# Substitutions in a minibinder against a GIY-YIG domain-containing protein

The target is a GIY-YIG domain-containing protein from the Terrabacteria group.

Target sequence: MNDQVRRKELRAQYKQTHPEAGVYRIINHENSKVLLSSSPNLASVRNRLAFAKSTNSPGALDQRLRDDIRRFGIDAFSLEILEVLETKPEMTPAEIRDDLAVLEELWRERQDPLLLY

Starting binder: SPEEVARFLEASLRAVAREMETMPGTPESYERLERALDALDRILAAAGLDAPTSRRLSRKIGILAQRLELLAEHGMNANEYAEREYGVPLVPPR

This is the structural model for those sequences.
Amino acid sequence: MNDQVRRKELRAQYKQTHPEAGVYRIINHENSKVLLSSSPNLASVRNRLAFAKSTNSPGALDQRLRDDIRRFGIDAFSLEILEVLETKPEMTPAEIRDDLAVLEELWRERQDPLLLY
Amino acid sequence: SPEEVARFLEASLRAVAREMETMPGTPESYERLERALDALDRILAAAGLDAPTSRRLSRKIGILAQRLELLAEHGMNANEYAEREYGVPLVPPR
């Protein structure tokens, strides 16, 4: 119990000092299509979508979404975080990118390929 | 053949990942999947696959083992954990 609590506290401290990496999707609620991707900084993805919505400007978003943003409007789209990659202080950026690619592949296998952008 | 072993490892890891989604959050579930991942790691180590394939599969095993440890720590399966932490709906298709 004490070791488990200590491990949770150390992970929380690490997460507070480092951006969360993970796999996400952007969903078009009008047609159920999704853009599946990963990022070493999920907050950056969230901020880009919020910026696009607040400015009604899709230019910061993936070009695969642009035709449907024009067709359905930016408000049809939302962000879902699917899984945070557990990272450790000793991981390099290259190792994080490699792990994200594997995690993204695991999630891609769960998606309907006809509904992927 | 090496291609057959690689296909077996890929299919087995996919099955492990799927099991994590809906399994009961019990010690028995976690121990069974830990044993499965350990066995797959041993098969990979003995398979003589080319280095890029071996590295990719080893990373996938490691990521699943890390996910399993996290799920065991919280007493959850992967769908329950995703819903609690990120609000993701249960049971995405496929």

All structures and outcomes here come from computation, not from measurements of binding.

## R59T and R67E

How does the starting design respond to these two helix 3 substitutions?

Result: The mutant ranks far lower and is dropped. Binder Arg59 originally forms salt bridges with target Asp98 and Asp99, and Arg67 with target Glu83. Losing both positive charges on this acidic surface may be responsible, but the mutant cannot be placed reliably.

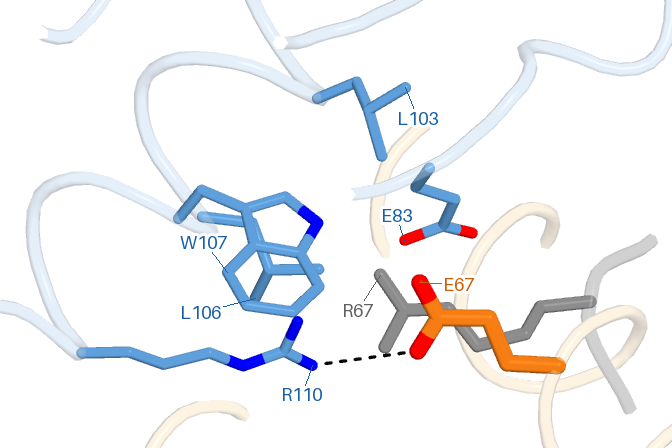
R67E near target Glu83, Leu103, Leu106, Trp107 and Arg110, with the old side chain gray, the new one orange and target residues blue. Only one of the repeated predictions is pictured each time, with dashes for its possible hydrogen bonds; a bond that most other predictions lack is treated as absent in the text.

## R59I

What does isoleucine do at position 59 of helix 3?

Result: It is expected to enhance affinity, and the mutant becomes the working design. Ile59 gives up the salt bridges but lies against target Asp98, Asp99 and Val102, while binder Ile63 gains contact with target Leu103. Closer nonpolar packing seems to outweigh the lost charge pairs.

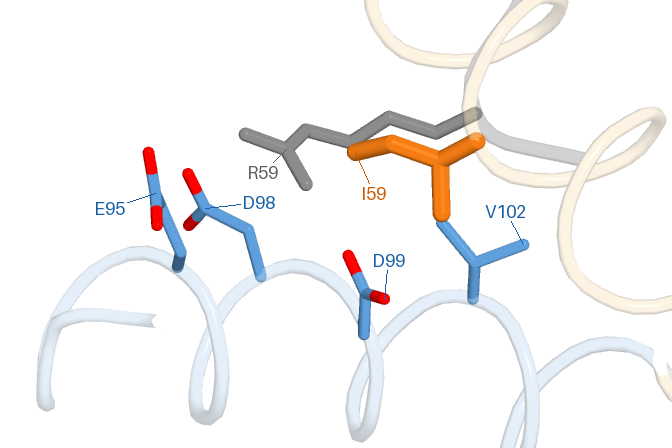
R59I with target Glu95, Asp98, Asp99 and Val102.

## R55K and L90Y

What follows from changing helix 3 and the C-terminal loop together?

Result: The pair is predicted to be harmless but brings no gain, so neither is kept. Lys55 preserves arginine's salt bridge to target Asp98. Tyr90 loses leucine's contact with target Trp107, suggesting that this contact is dispensable.

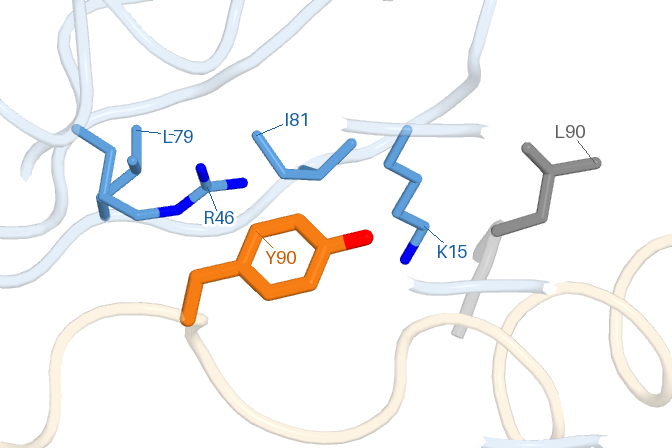
L90Y with target Lys15, Arg46, Leu79 and Ile81, the old binder superimposed on the new pose.

## V91F

Does an aromatic ring at loop position 91 matter?

Result: The mutant ranks about level, and Val91 stays. Valine only grazes target Arg110, whereas phenylalanine rests against target Trp107. The added contact brings no evident benefit.

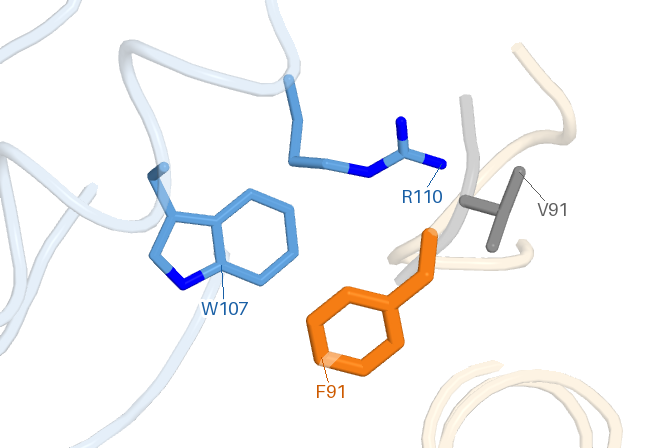
V91F with target Trp107 and Arg110.

## L70W

How does tryptophan fare at position 70 of helix 3?

Result: It is predicted to impair binding and is rejected. Leu70 has no consistent target contact, and Trp70 merely brushes target Glu86. So slight a contact does not explain the decline.

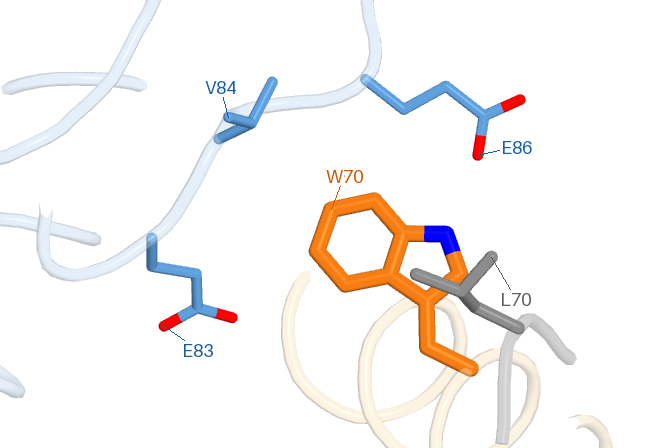
L70W with target Glu83, Val84 and Glu86.

## R67H and L90R

What happens with histidine in helix 3 and arginine in the loop?

Result: The pair is expected to reduce affinity sharply and is discarded. Arg67 had paired with target Glu83 and Leu90 with target Trp107, while the mutant has no dependable pose. Shorter, mostly neutral histidine is probably a poor partner for glutamate, though either substitution could contribute.

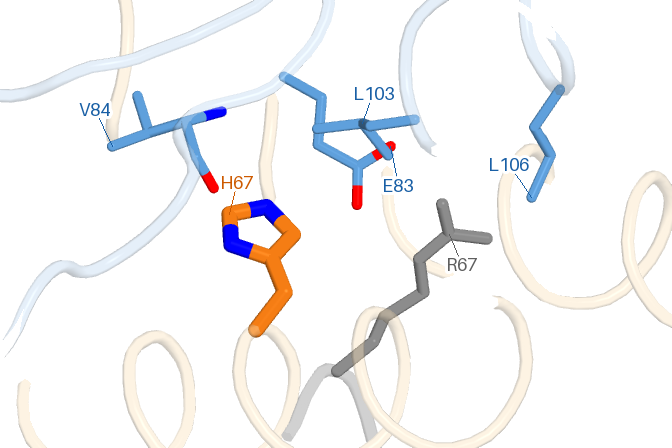
R67H with target Glu83, Val84, Leu103 and Leu106.

## R18E and L70E

What is the effect of new glutamates in helices 1 and 3?

Result: The mutant ranks lower, leaving the working design unchanged. Arg18 lies against target Arg110 despite their matching charges, and Glu18 hardly reaches it. Glu70 brings negative charge near target Glu86, where leucine made no lasting contact. Lost packing, new repulsion or both could be responsible.

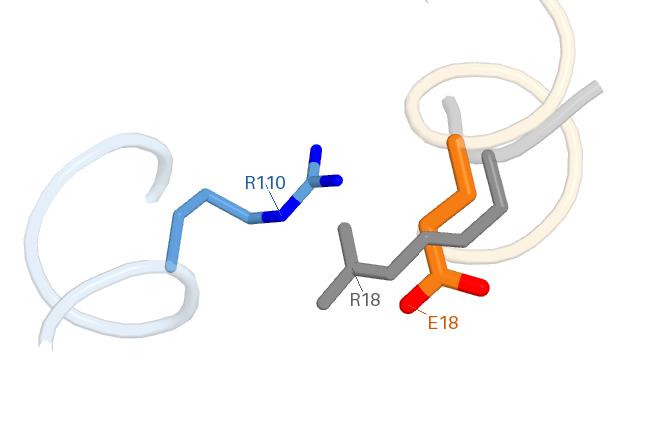
R18E with target Arg110.

## E69R and E85A

What comes of replacing glutamates in helices 3 and 4?

Result: The pair is predicted to be helpful, and both substitutions enter the working design. Neither position consistently touches the target before or after, although binder Glu21 regains packing against target Arg110. Direct contacts at the changed sites offer no explanation, but a less negative binder may suit this acidic surface.

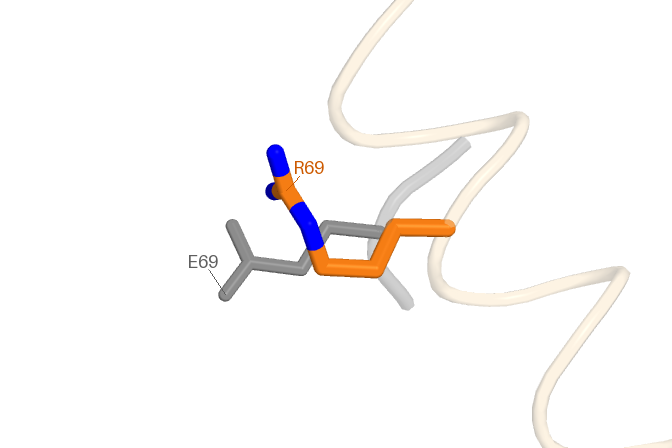
E69R, with no target residue close enough to draw.

## R56E and L90I

How does a helix 3 charge reversal fare alongside isoleucine in the loop?

Result: The mutant ranks far lower and is set aside. Arg56 forms a salt bridge with target Glu105, whereas Glu56 only skims target Val102. Ile90 loses contact with target Trp107. Since the L90Y mutant tolerates that loss, the charge reversal is the likelier cause, though it is not tested alone.

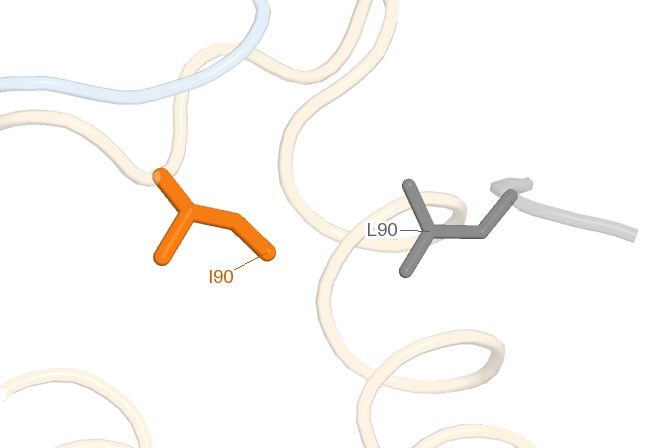
L90I, with the old binder superimposed on the new pose and no target residue close enough to draw.

## E28A

Does alanine at position 28 of helix 2 make a difference?

Result: It is predicted to be harmless, with no advantage, and is not adopted. Neither side chain holds a target contact. Removing a negative charge is evidently not enough at every position.

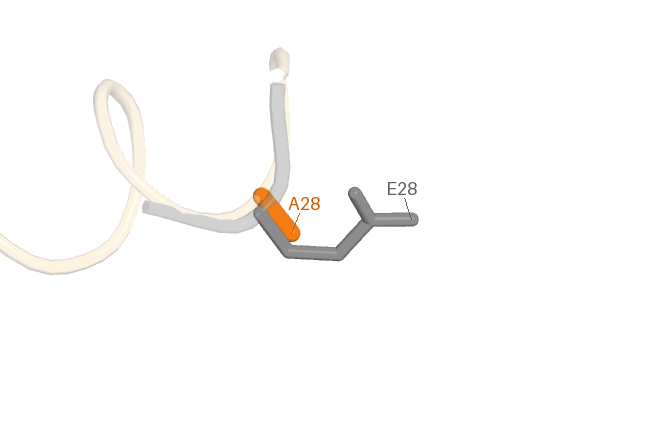
E28A, with no target residue close enough to draw.

## E21V

What does valine do at position 21 of helix 1?

Result: It is predicted to impair binding severely, so Glu21 stays. Glutamate both packs against target Arg110 and forms a salt bridge with it. Short, uncharged valine scarcely touches that arginine, and the binder shifts. The charge pair probably helps hold helix 1 in place.

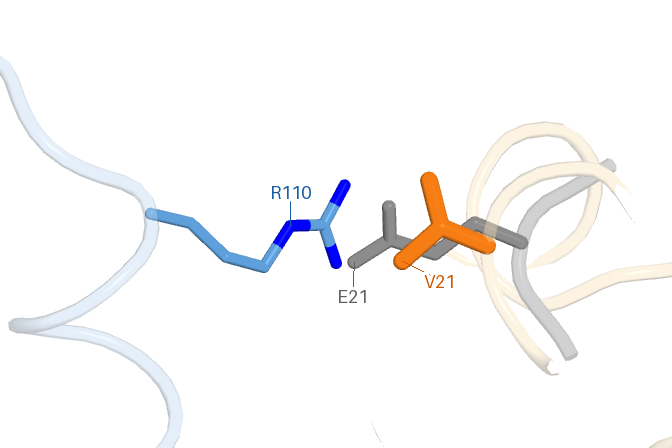
E21V with target Arg110.

## R14Y

How does tyrosine compare with arginine at position 14 of helix 1?

Result: The two rank about equally, and Arg14 remains. Its salt bridge to target Glu109 gives way to glancing contacts with target Glu109 and Arg110. This bridge appears to matter less than the one from binder Glu21.

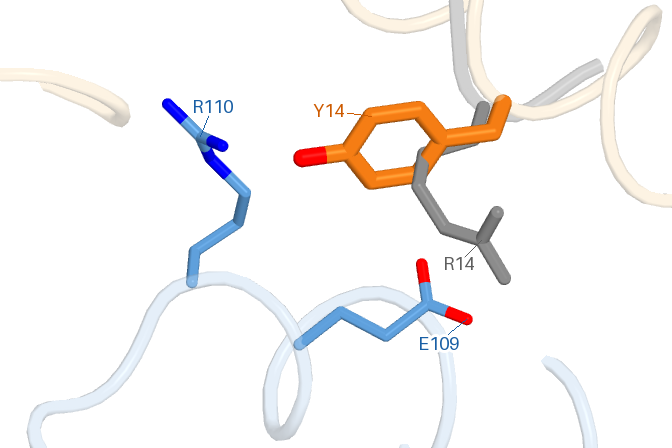
R14Y with target Glu109 and Arg110.

## K60R and Y86K

What follows from these substitutions in helices 3 and 4?

Result: The pair is predicted to be harmful and is rejected. Arg60 retains lysine's packing against target Val102 and Leu106 and adds a salt bridge to target Glu109. Lys86 loses tyrosine's contacts with target Ile81 and Val84, and the binder shifts, bringing its Pro89 onto those residues. The missing ring is a plausible cause, but the two effects cannot be separated.

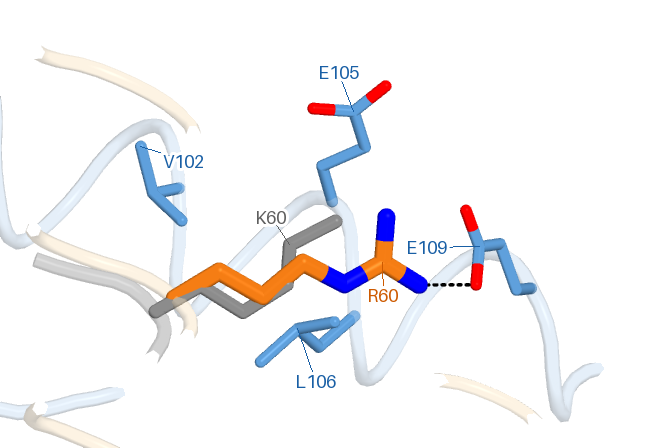
K60R with target Val102, Glu105, Leu106 and Glu109.

## I63V and R67W

What happens when helix 3 takes one smaller and one bulkier side chain?

Result: The mutant ranks far lower and is not retained. Ile63 had packed against target Val102 and Leu103, and Arg67 had paired with target Glu83. Valine offers less nonpolar surface and tryptophan no charge, but without a trustworthy pose the cause stays uncertain.

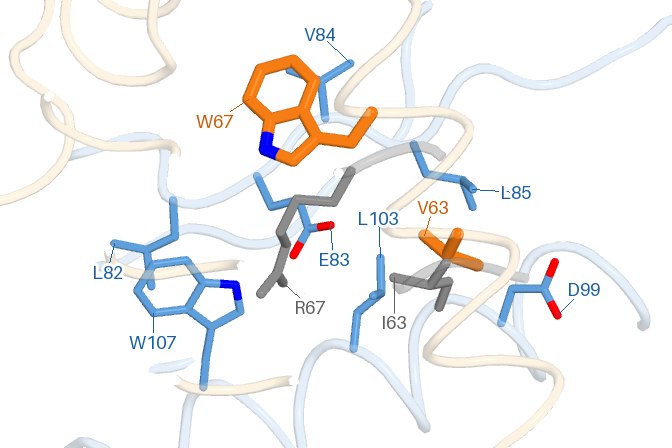
I63V and R67W with target Leu82, Glu83, Val84, Leu85, Asp99, Leu103 and Trp107.

## I63K

How does lysine fare at position 63 of helix 3?

Result: It is expected to reduce affinity greatly, and Ile63 stays. Lysine forms a salt bridge with target Asp99 but abandons target Val102 and Leu103, while binder Gln66 stops packing against target Glu86. A charge pair seems a poor exchange for covering this hydrophobic patch.

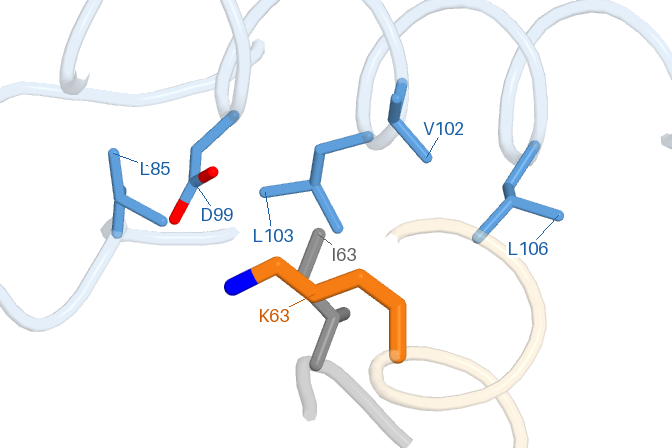
I63K with target Leu85, Asp99, Val102, Leu103 and Leu106.

## I59R and L90P

What does returning to Arg59 do alongside proline in the loop?

Result: The mutant ranks lower and is dropped. Arg59 recovers its salt bridges to target Asp98 and Asp99, but the pose moves. Binder Arg55 loses its bridge to target Asp98, Ile63 leaves target Leu103, and Pro90 lacks leucine's contact with target Trp107. This agrees with the earlier preference for Ile59, although proline may contribute.

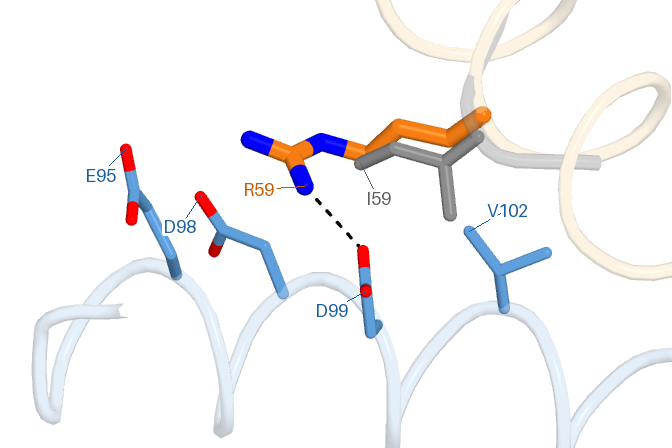
I59R with target Glu95, Asp98, Asp99 and Val102.

## R55K and I63L

What is the effect of two conservative substitutions in helix 3?

Result: The pair is predicted to improve binding, and this mutant becomes the working design. Lys55 maintains the salt bridge to target Asp98. Leu63 keeps isoleucine's contacts with target Val102 and Leu103 and also reaches target Leu106. Wider hydrophobic coverage is a plausible reason, although neither substitution is tested alone.

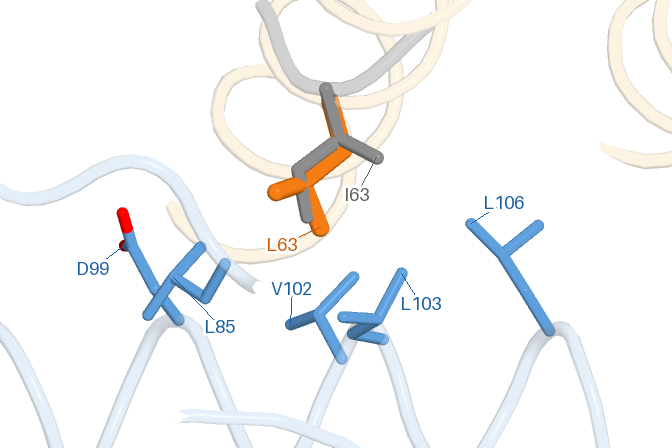
I63L with target Leu85, Asp99, Val102, Leu103 and Leu106.

## A78L

What does a larger side chain do at position 78 of helix 4?

Result: Leucine is predicted to be harmful, so Ala78 remains. Unlike alanine, it reaches target Trp107, but binder Leu63 loses contact with target Leu106, and binder Tyr86 with target Leu82. The extra bulk may disturb more useful packing elsewhere.

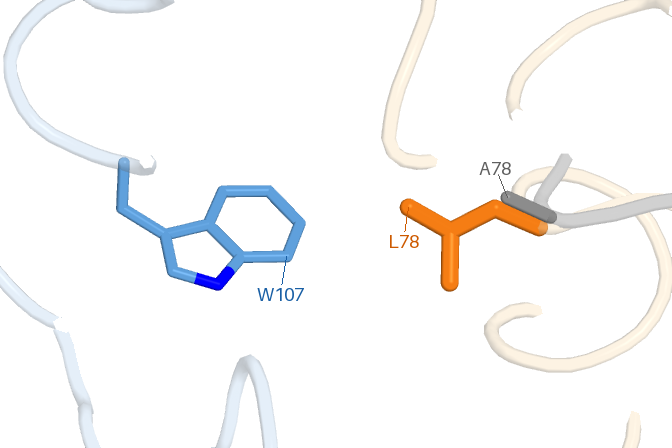
A78L with target Trp107.

## R67Y

How does tyrosine compare with arginine at position 67 of helix 3?

Result: It is expected to reduce affinity substantially and is rejected. Tyr67 touches target Glu83 but cannot form the salt bridge, and binder Tyr86 loses contact with target Val84. This single substitution supports an important role for the charge pair, consistent with the steep declines of the mutants carrying Glu67, His67 or Trp67.

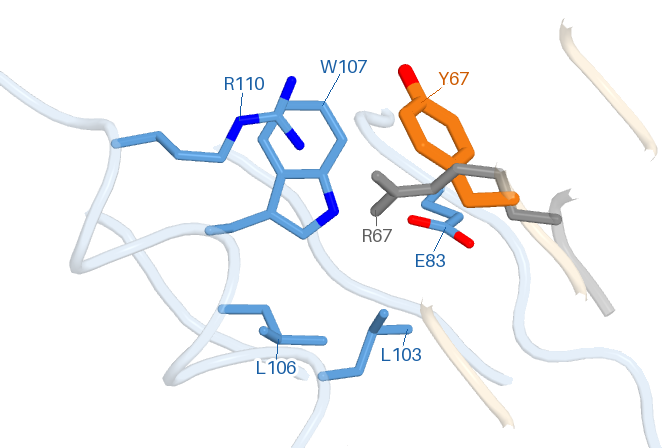
R67Y with target Glu83, Leu103, Leu106, Trp107 and Arg110.

## The final design

The best design carries R55K, R59I, I63L, E69R and E85A. It ranks far higher than the start, and its interface is predicted with confidence.

Final binder: SPEEVARFLEASLRAVAREMETMPGTPESYERLERALDALDRILAAAGLDAPTSKRLSIKIGLLAQRLRLLAEHGMNANEYAERAYGVPLVPPR

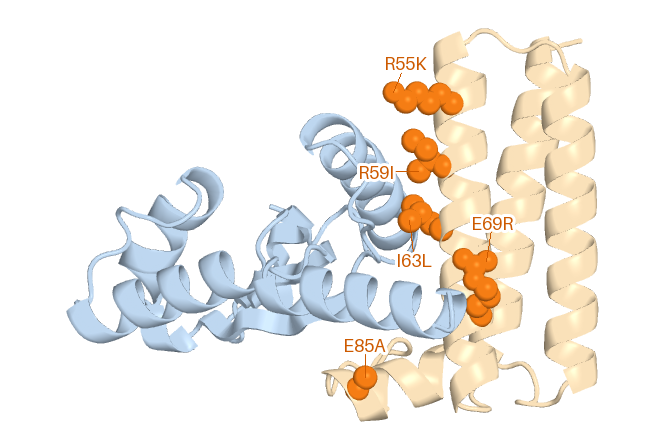
The final complex, with the target pale blue, the binder pale orange and side chains that differ from the start as orange spheres.

## What this target wants

The predictions favor nonpolar side chains where binder helix 3 meets target Val102, Leu103 and Leu106: isoleucine at 59 and leucine at 63. Binder Lys60 also packs there, while pairing with target Glu105 and Glu109. Binder Tyr86, which covers target Ile81, Leu82 and Val84, appears worth keeping.

Around this core, the predictions favor specific charge pairs, most clearly binder Arg67 with target Glu83 and binder Glu21 with target Arg110. Binder Arg56, a partner for target Glu105, has less direct support, and either lysine or arginine at 55 reaches target Asp98. Arg69 and Ala85 in the binder are favored as a pair, for reasons that remain unclear.

The changes to avoid, by these predictions, are lysine at 63, loss of the charge at 21 or 67, tryptophan or possibly glutamate at 70, and leucine at 78. Extra contact with target Trp107 brings no predicted gain, and a new salt bridge is a poor trade when it costs packing on the hydrophobic core.